Researcher: A tryptophan on one strand of the ribosomal silencing factor RsfS lies at the heart of this site, and our binder is a nanobody.

The target is MQPKRIALLSRDAALDKKAENPVILDVGKLTSVARYFVITHGNSDRHVKAIAENIIDTAKSKHLKVYHREGLEDGRWVLLDLGNVLVHVFYRETRDFYGLERLWGDAKKV

The starting nanobody is QVQLQESGGGLVQAGGSLRLSCAASGSSISNAIVGWYRQAPGKQREFVAISYGKFAFYAGSVKGRFTISRDNAKNTVYLQMNSLEPEDTAVYYCNVYKGKEDYWGQGTQVTVSA

Predicted complex (target, then binder):
Amino acid sequence: MQPKRIALLSRDAALDKKAENPVILDVGKLTSVARYFVITHGNSDRHVKAIAENIIDTAKSKHLKVYHREGLEDGRWVLLDLGNVLVHVFYRETRDFYGLERLWGDAKKV
Amino acid sequence: QVQLQESGGGLVQAGGSLRLSCAASGSSISNAIVGWYRQAPGKQREFVAISYGKFAFYAGSVKGRFTISRDNAKNTVYLQMNSLEPEDTAVYYCNVYKGKEDYWGQGTQVTVSA
Repeated sequence: MQPKRIALLSRDAALDKKAENPVILDVGKLTSVARYFVITHGNSDRHVKAIAENIIDTAKSKHLKVYHREGLEDGRWVLLDLGNVLVHVFYRETRDFYGLERLWGDAKKV
Repeated sequence: QVQLQESGGGLVQAGGSLRLSCAASGSSISNAIVGWYRQAPGKQREFVAISYGKFAFYAGSVKGRFTISRDNAKNTVYLQMNSLEPEDTAVYYCNVYKGKEDYWGQGTQVTVSA
């Protein structure tokens, strides 16, 4: 599956669990870590976990490999490595604290 | 409870290098989110670098010049700063998130002279 479609699938899976303010950033010209970032937040650690688990389940249902995951049980910042797509699910306050969107402010939004 | 002590700051000429250290005690940083922030006089505190799992993230102003790393055996976080510029002058703070709590060091001064 092409990276842009993986990013869109991840955003839609997040929205199915009421994730707030999802954005997709095309970061391929700014970093080699991934082509796209998908950034969203939930309003509790349980909500963040539910969002992230639905993204994982959706990826698996499409036979996409989940290469790595961080922070799922903690619910502050879940990082999901889908290869060319990194998914960031923050607790609401943590999204502003780390400010990844400010760091990548030159990235194109999808 | 995590206690953090930064060191390695000082005065350096532009183009020079420094290595900051952040020694953690009280708990292991192995599974923690660790980072460096800085605050220059009259400016807001800004993000410099984060290490999380196998990933590192950098502010655009330091990308390619600074490297965050850690040594789990020493329970220490490092910031290697190369090609320093006067605009890098600030107090640098170490941050560790673990156990649903944020921990901060007291800061170390870096001054880059023209």

What holds them together?

Modeller: With each chain numbered sequentially, that tryptophan is target W77, touched by binder I33, I50, Y52 and F57. Binder K54, K100 and D102 form salt bridges with target D81, D45 and R76. All structures and outcomes here are model predictions, so experiments could tell a different story.

Researcher: What does Y52L/G53P/K54R do in the binder's CDR2?

Modeller: Predicted affinity is far lower, and the binding pose is uncertain. Y52 lay against target E70, W77 and L79 and hydrogen-bonded to the backbone of G71 and W77. Leucine lacks its ring and hydroxyl, though the other substitutions may share the blame.

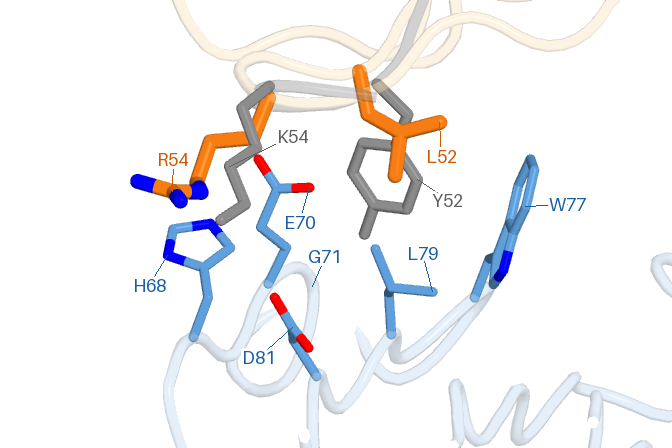
Y52L and K54R near target E70, W77 and D81, with old side chains gray, new ones orange and target residues blue. The close-ups each come from a single predicted structure, whose polar contacts are dashed; the text counts only contacts that most of the models share.

Researcher: And Y52W/Y97W/D102Y, reaching into CDR3?

Modeller: Computed binding goes down, with no dependable pose. Binder Y97 hydrogen-bonded to target D74, and D102 paired with R76. Larger aromatics may suit these polar partners poorly, but the three effects are inseparable.

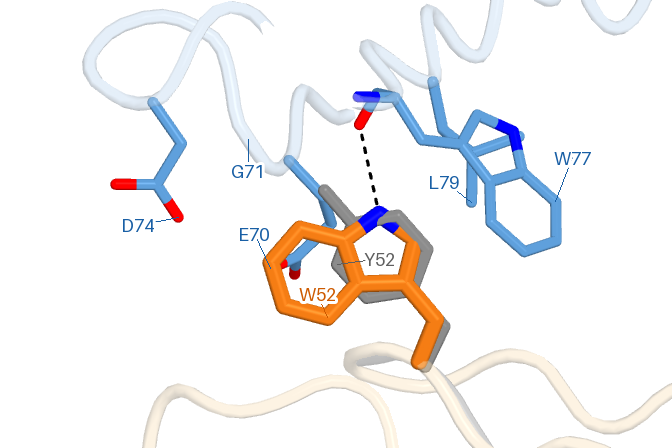
Y52W beside target E70, G71, W77 and L79.

Researcher: What about G53K alone?

Modeller: Computed binding drops sharply. G53 only grazed target E70, and although lysine could complement that charge, no reliable complex emerges. The loop probably needs glycine's small size or backbone freedom.

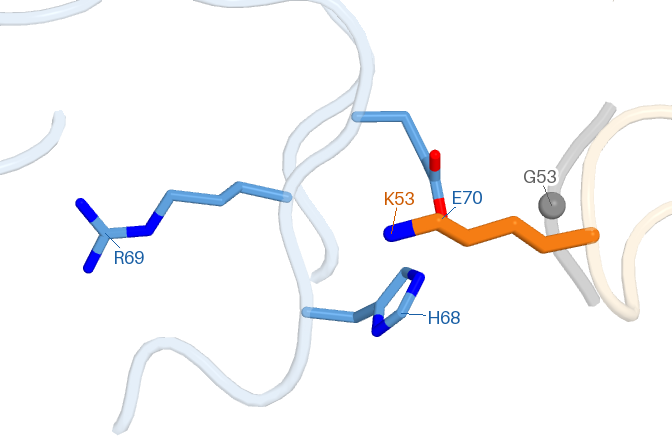
G53K overlaid on the earlier pose, near target H68, R69 and E70.

Researcher: How does I50V/Y52S/F55W fare in CDR2?

Modeller: Predicted affinity is much lower, the placement unresolved. Valine and serine shrink two side chains that covered target W77, while tryptophan enlarges one fitted against V33, L79, D81 and L86. Lost packing and crowding are both plausible.

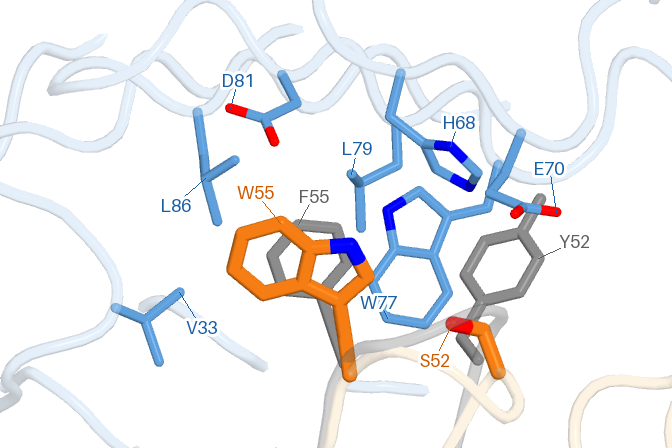
F55W and Y52S laid onto the earlier pose, near target V33, W77, L79 and L86.

Researcher: And N95Y, at the base of CDR3?

Modeller: Predicted affinity is higher, and this variant becomes the working design. N95 had no lasting target contact. Tyrosine reaches the helical residues F97 and Y98 of the target and hydrogen-bonds to Y98, apparently outweighing binder Y37's lost contact with F97.

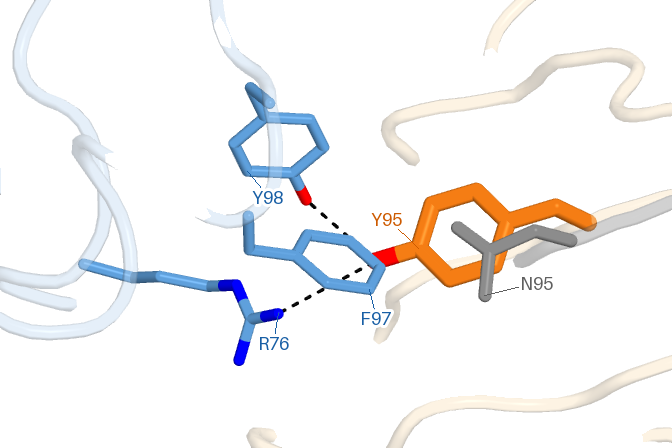
N95Y with target R76, F97 and Y98.

Researcher: What happens with I33L/G53Q/F55L on that background?

Modeller: Computed binding falls steeply, leaving no trustworthy pose. In CDR1, I33 rested on target W77 and Y98, and leucine changes its shape. Position 55 also loses its ring, but the sensitive glycine is an obvious suspect.

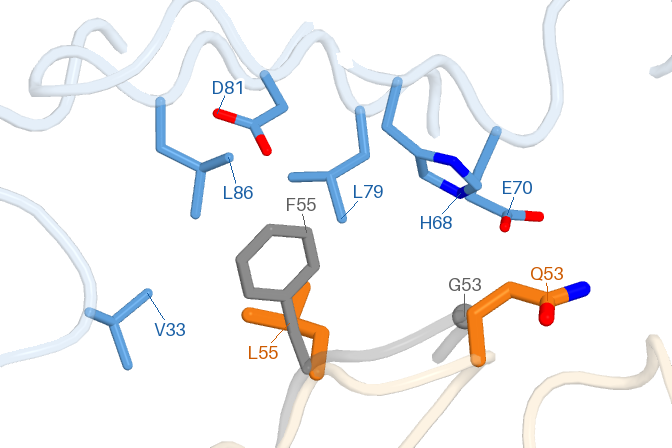
F55L and G53Q superimposed on the earlier pose, near target V33, E70, L79 and L86.

Researcher: What about Y95P?

Modeller: Predicted affinity is far lower, and the pose is doubtful. Proline can reproduce neither tyrosine's aromatic packing nor its hydrogen bond to target Y98, and may distort the strand entering CDR3.

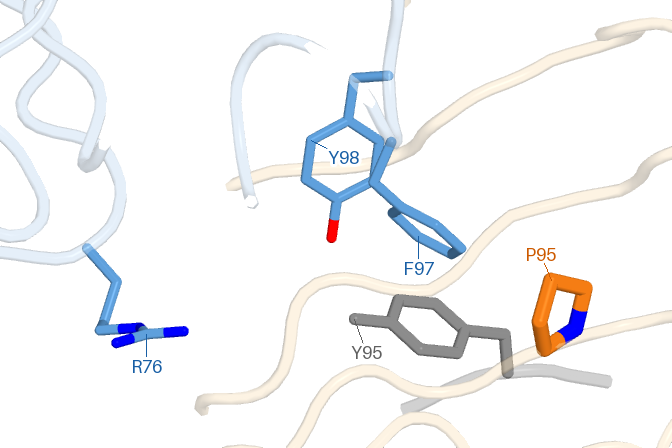
Y95P near target R76, F97 and Y98.

Researcher: How does F55L/A56T/F57M do in CDR2?

Modeller: Computed binding goes up, giving a new working design. Position 55 moves from target V33, L79, D81 and L86 to W77 and W104. Position 57 leaves L86 and H88, keeps W77, and reaches Y98, L100, L103 and W104. Position 56 remains without steady contact.

Binder K54 gains packing on D81 and a hydrogen bond to V33's backbone, and Y52 gains one to E70's backbone. Binder Y95 and W104 lose target F97, and Y97 loses its hydrogen bond to D74. Slimmer side chains seem to let the loop settle differently, though no single substitution can claim the gain.

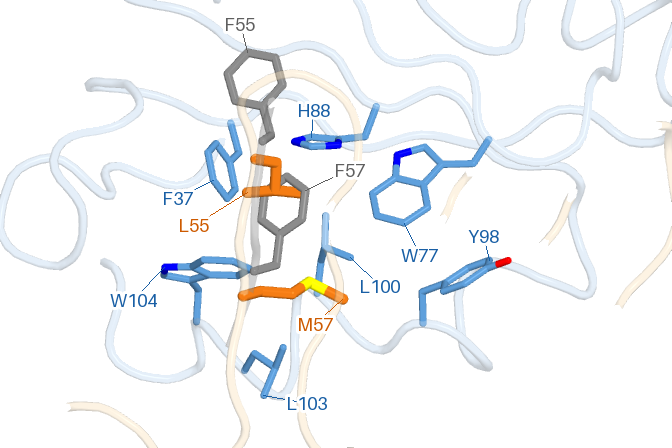
F57M and F55L among target F37, W77, L100, L103 and W104.

Researcher: And D102P in CDR3?

Modeller: Computed binding goes down heavily, with no clear pose. The salt bridge to target R76 is impossible with proline, which also restricts the backbone. Either could matter.

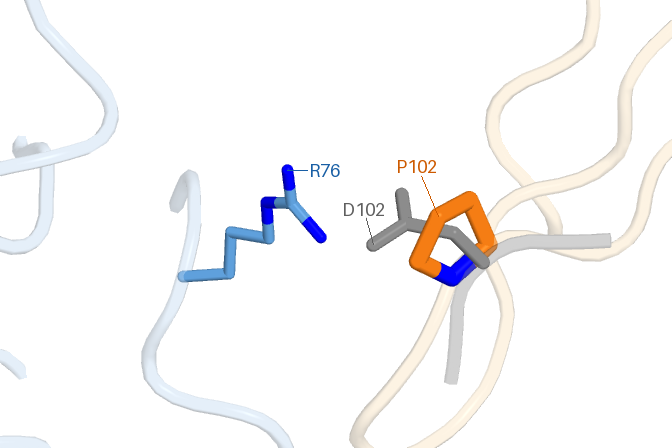
D102P placed on the earlier pose, beside target R76.

Researcher: What comes of G53Y/K54T/Y95M?

Modeller: Predicted affinity is much lower, without a settled complex. K54 paired with target D81 and hydrogen-bonded to the backbone of V33 and G83, and threonine is short and uncharged. The glycine and Y95's hydroxyl disappear too.

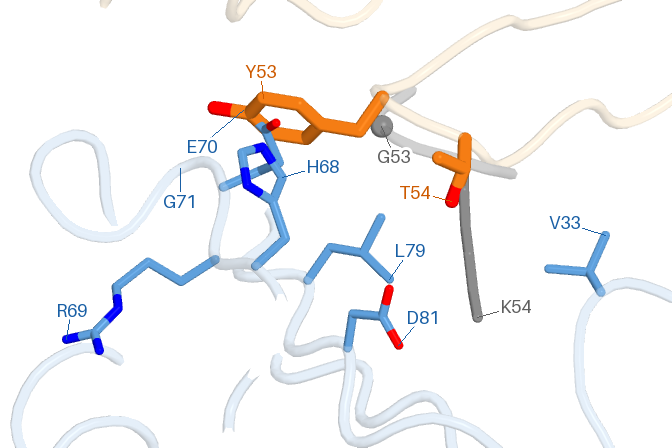
K54T and G53Y overlaid on the earlier pose, near target V33, E70 and D81.

Researcher: And Y52F/Y95H/K100E?

Modeller: Computed binding plunges, and the pose is unreliable. Phenylalanine keeps Y52's ring without its hydroxyl, and histidine may not reach target Y98. Glutamate replaces CDR3's positive partner for D45, also near D74, so repulsion may contribute.

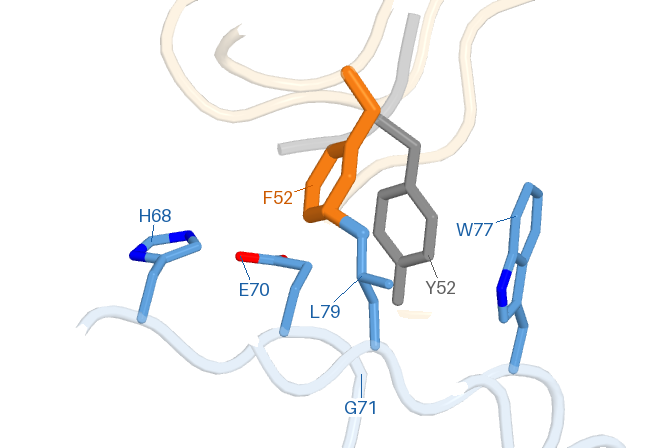
Y52F beside target E70, G71, W77 and L79.

Researcher: What about G53D/K54R/Y97M?

Modeller: Predicted affinity is far lower, the docking uncertain. Arginine preserves K54's charge, but aspartate puts an acid near target E70, and methionine removes the ring lying on D74 and R76. Arginine itself cannot be judged from this.

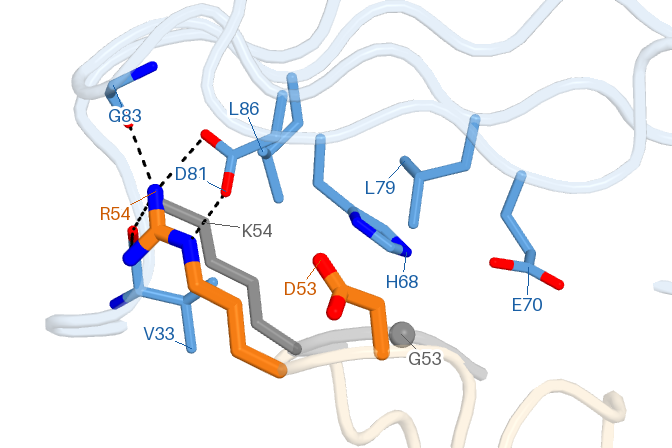
K54R and G53D near target V33, E70, D81 and G83.

Researcher: How does I33V/G53A/G99P fare?

Modeller: Computed binding goes down greatly, with no convincing pose. Valine offers target W77 and Y98 less surface. Both glycines touched the target only lightly, G99 at D74, so lost loop flexibility may matter more than their contacts.

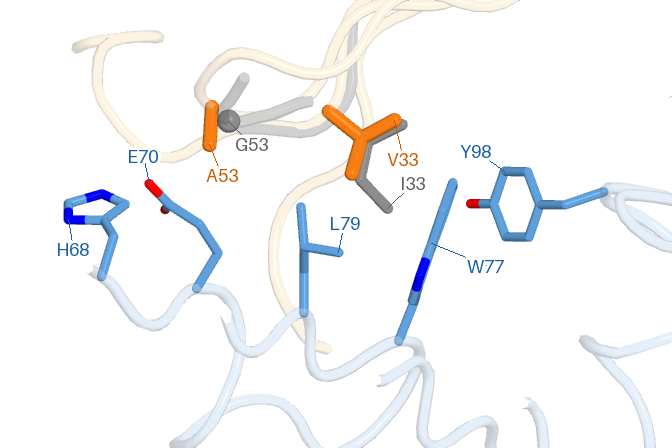
I33V and G53A laid onto the earlier pose, near target E70, W77 and Y98.

Researcher: And A59E/G99N/D102N, across CDR2 and CDR3?

Modeller: Predicted affinity is higher, so all three enter the working design. E59 newly brushes target L103, position 99 still just skims D74, and N102 gives up the R76 salt bridge. Binder Y97 and the backbone of K100 gain hydrogen bonds to D74, while Y52 loses its bond to E70's backbone.

CDR3 may sit better around D74, though the direct contacts explain little. The dispensable bridge also suggests that D102P suffered from backbone strain.

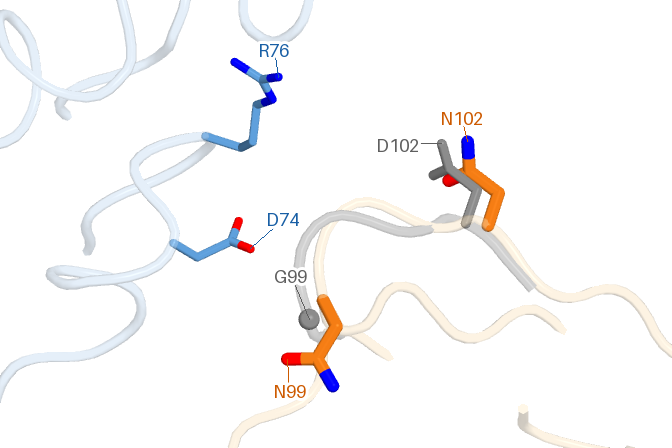
G99N and D102N with target D74 and R76.

Researcher: What does Y52I do alone?

Modeller: Computed binding drops steeply, and the pose becomes unclear. Y52 spanned target E70, W77 and L79 and hydrogen-bonded to W77's backbone. Since every variant replacing it does worse, ring and hydroxyl probably both count, though only this one isolates the position.

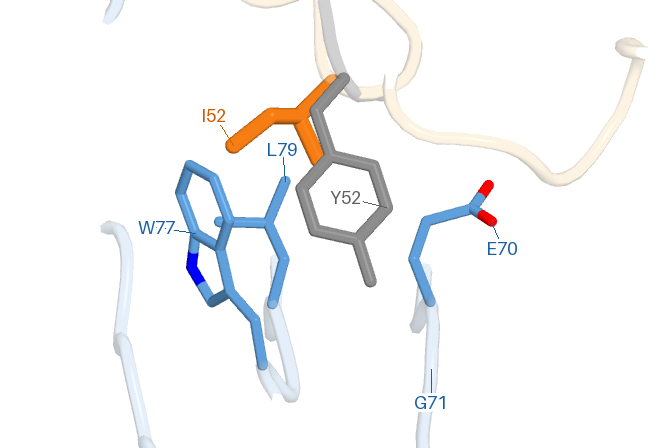
Y52I superimposed on the earlier pose, near target E70, W77 and L79.

Researcher: What about M57F?

Modeller: Predicted affinity is lower. Phenylalanine keeps methionine's contacts with target L100, L103 and W104 and adds W77, but binder I50 loses Y98. The rigid ring may disturb neighbouring packing that flexible methionine accommodates.

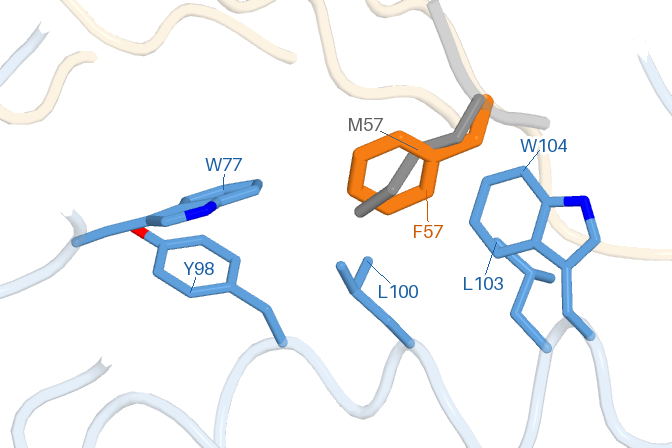
M57F among target W77, Y98, L100, L103 and W104.

Researcher: And Y58T/Y95I/N99L?

Modeller: Computed binding goes down sharply, with no secure pose. Y58, in CDR2, and N99 had only glancing contacts with target L103 and D74. Losing Y95's hydrogen bond to Y98 is a plausible cause, but not an isolated one.

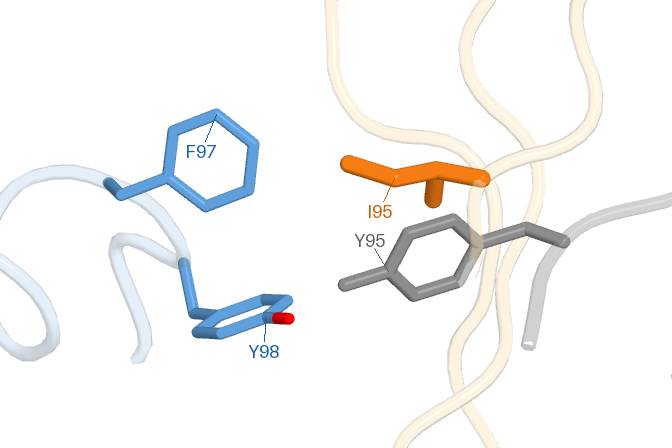
Y95I beside target F97 and Y98.

Researcher: Which design is best overall?

Modeller: The one carrying F55L/A56T/F57M/A59E/N95Y/G99N/D102N. Its predicted affinity is far higher than the start's, and its modelled interface is confident.

Its sequence is QVQLQESGGGLVQAGGSLRLSCAASGSSISNAIVGWYRQAPGKQREFVAISYGKLTMYEGSVKGRFTISRDNAKNTVYLQMNSLEPEDTAVYYCYVYKNKENYWGQGTQVTVSA

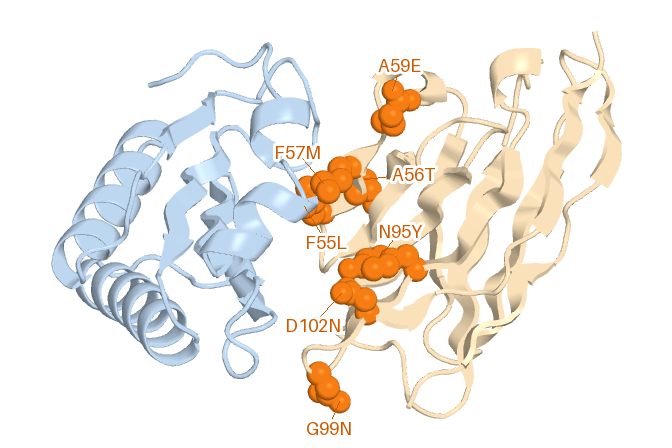
The final complex, target pale blue and binder pale orange, with side chains that differ from the start as orange spheres.

Researcher: So what does this target want from a binder?

Modeller: The predictions favor hydrophobic cover for target W77 and the nearby Y98, L100, L103 and W104, supplied by binder I33, F47, I50, leucine at 55 and flexible methionine at 57. They favor tyrosines at binder 52, 95 and 97, hydrogen-bonding to W77's backbone, Y98 and D74. Lysines at 54 and 100 meet the target's acidic D81 and D45, whereas R76 needs no salt bridge.

They argue against replacing binder G53 or Y52, putting proline at 95 or 102, and restoring phenylalanine at 57 in the rearranged loop.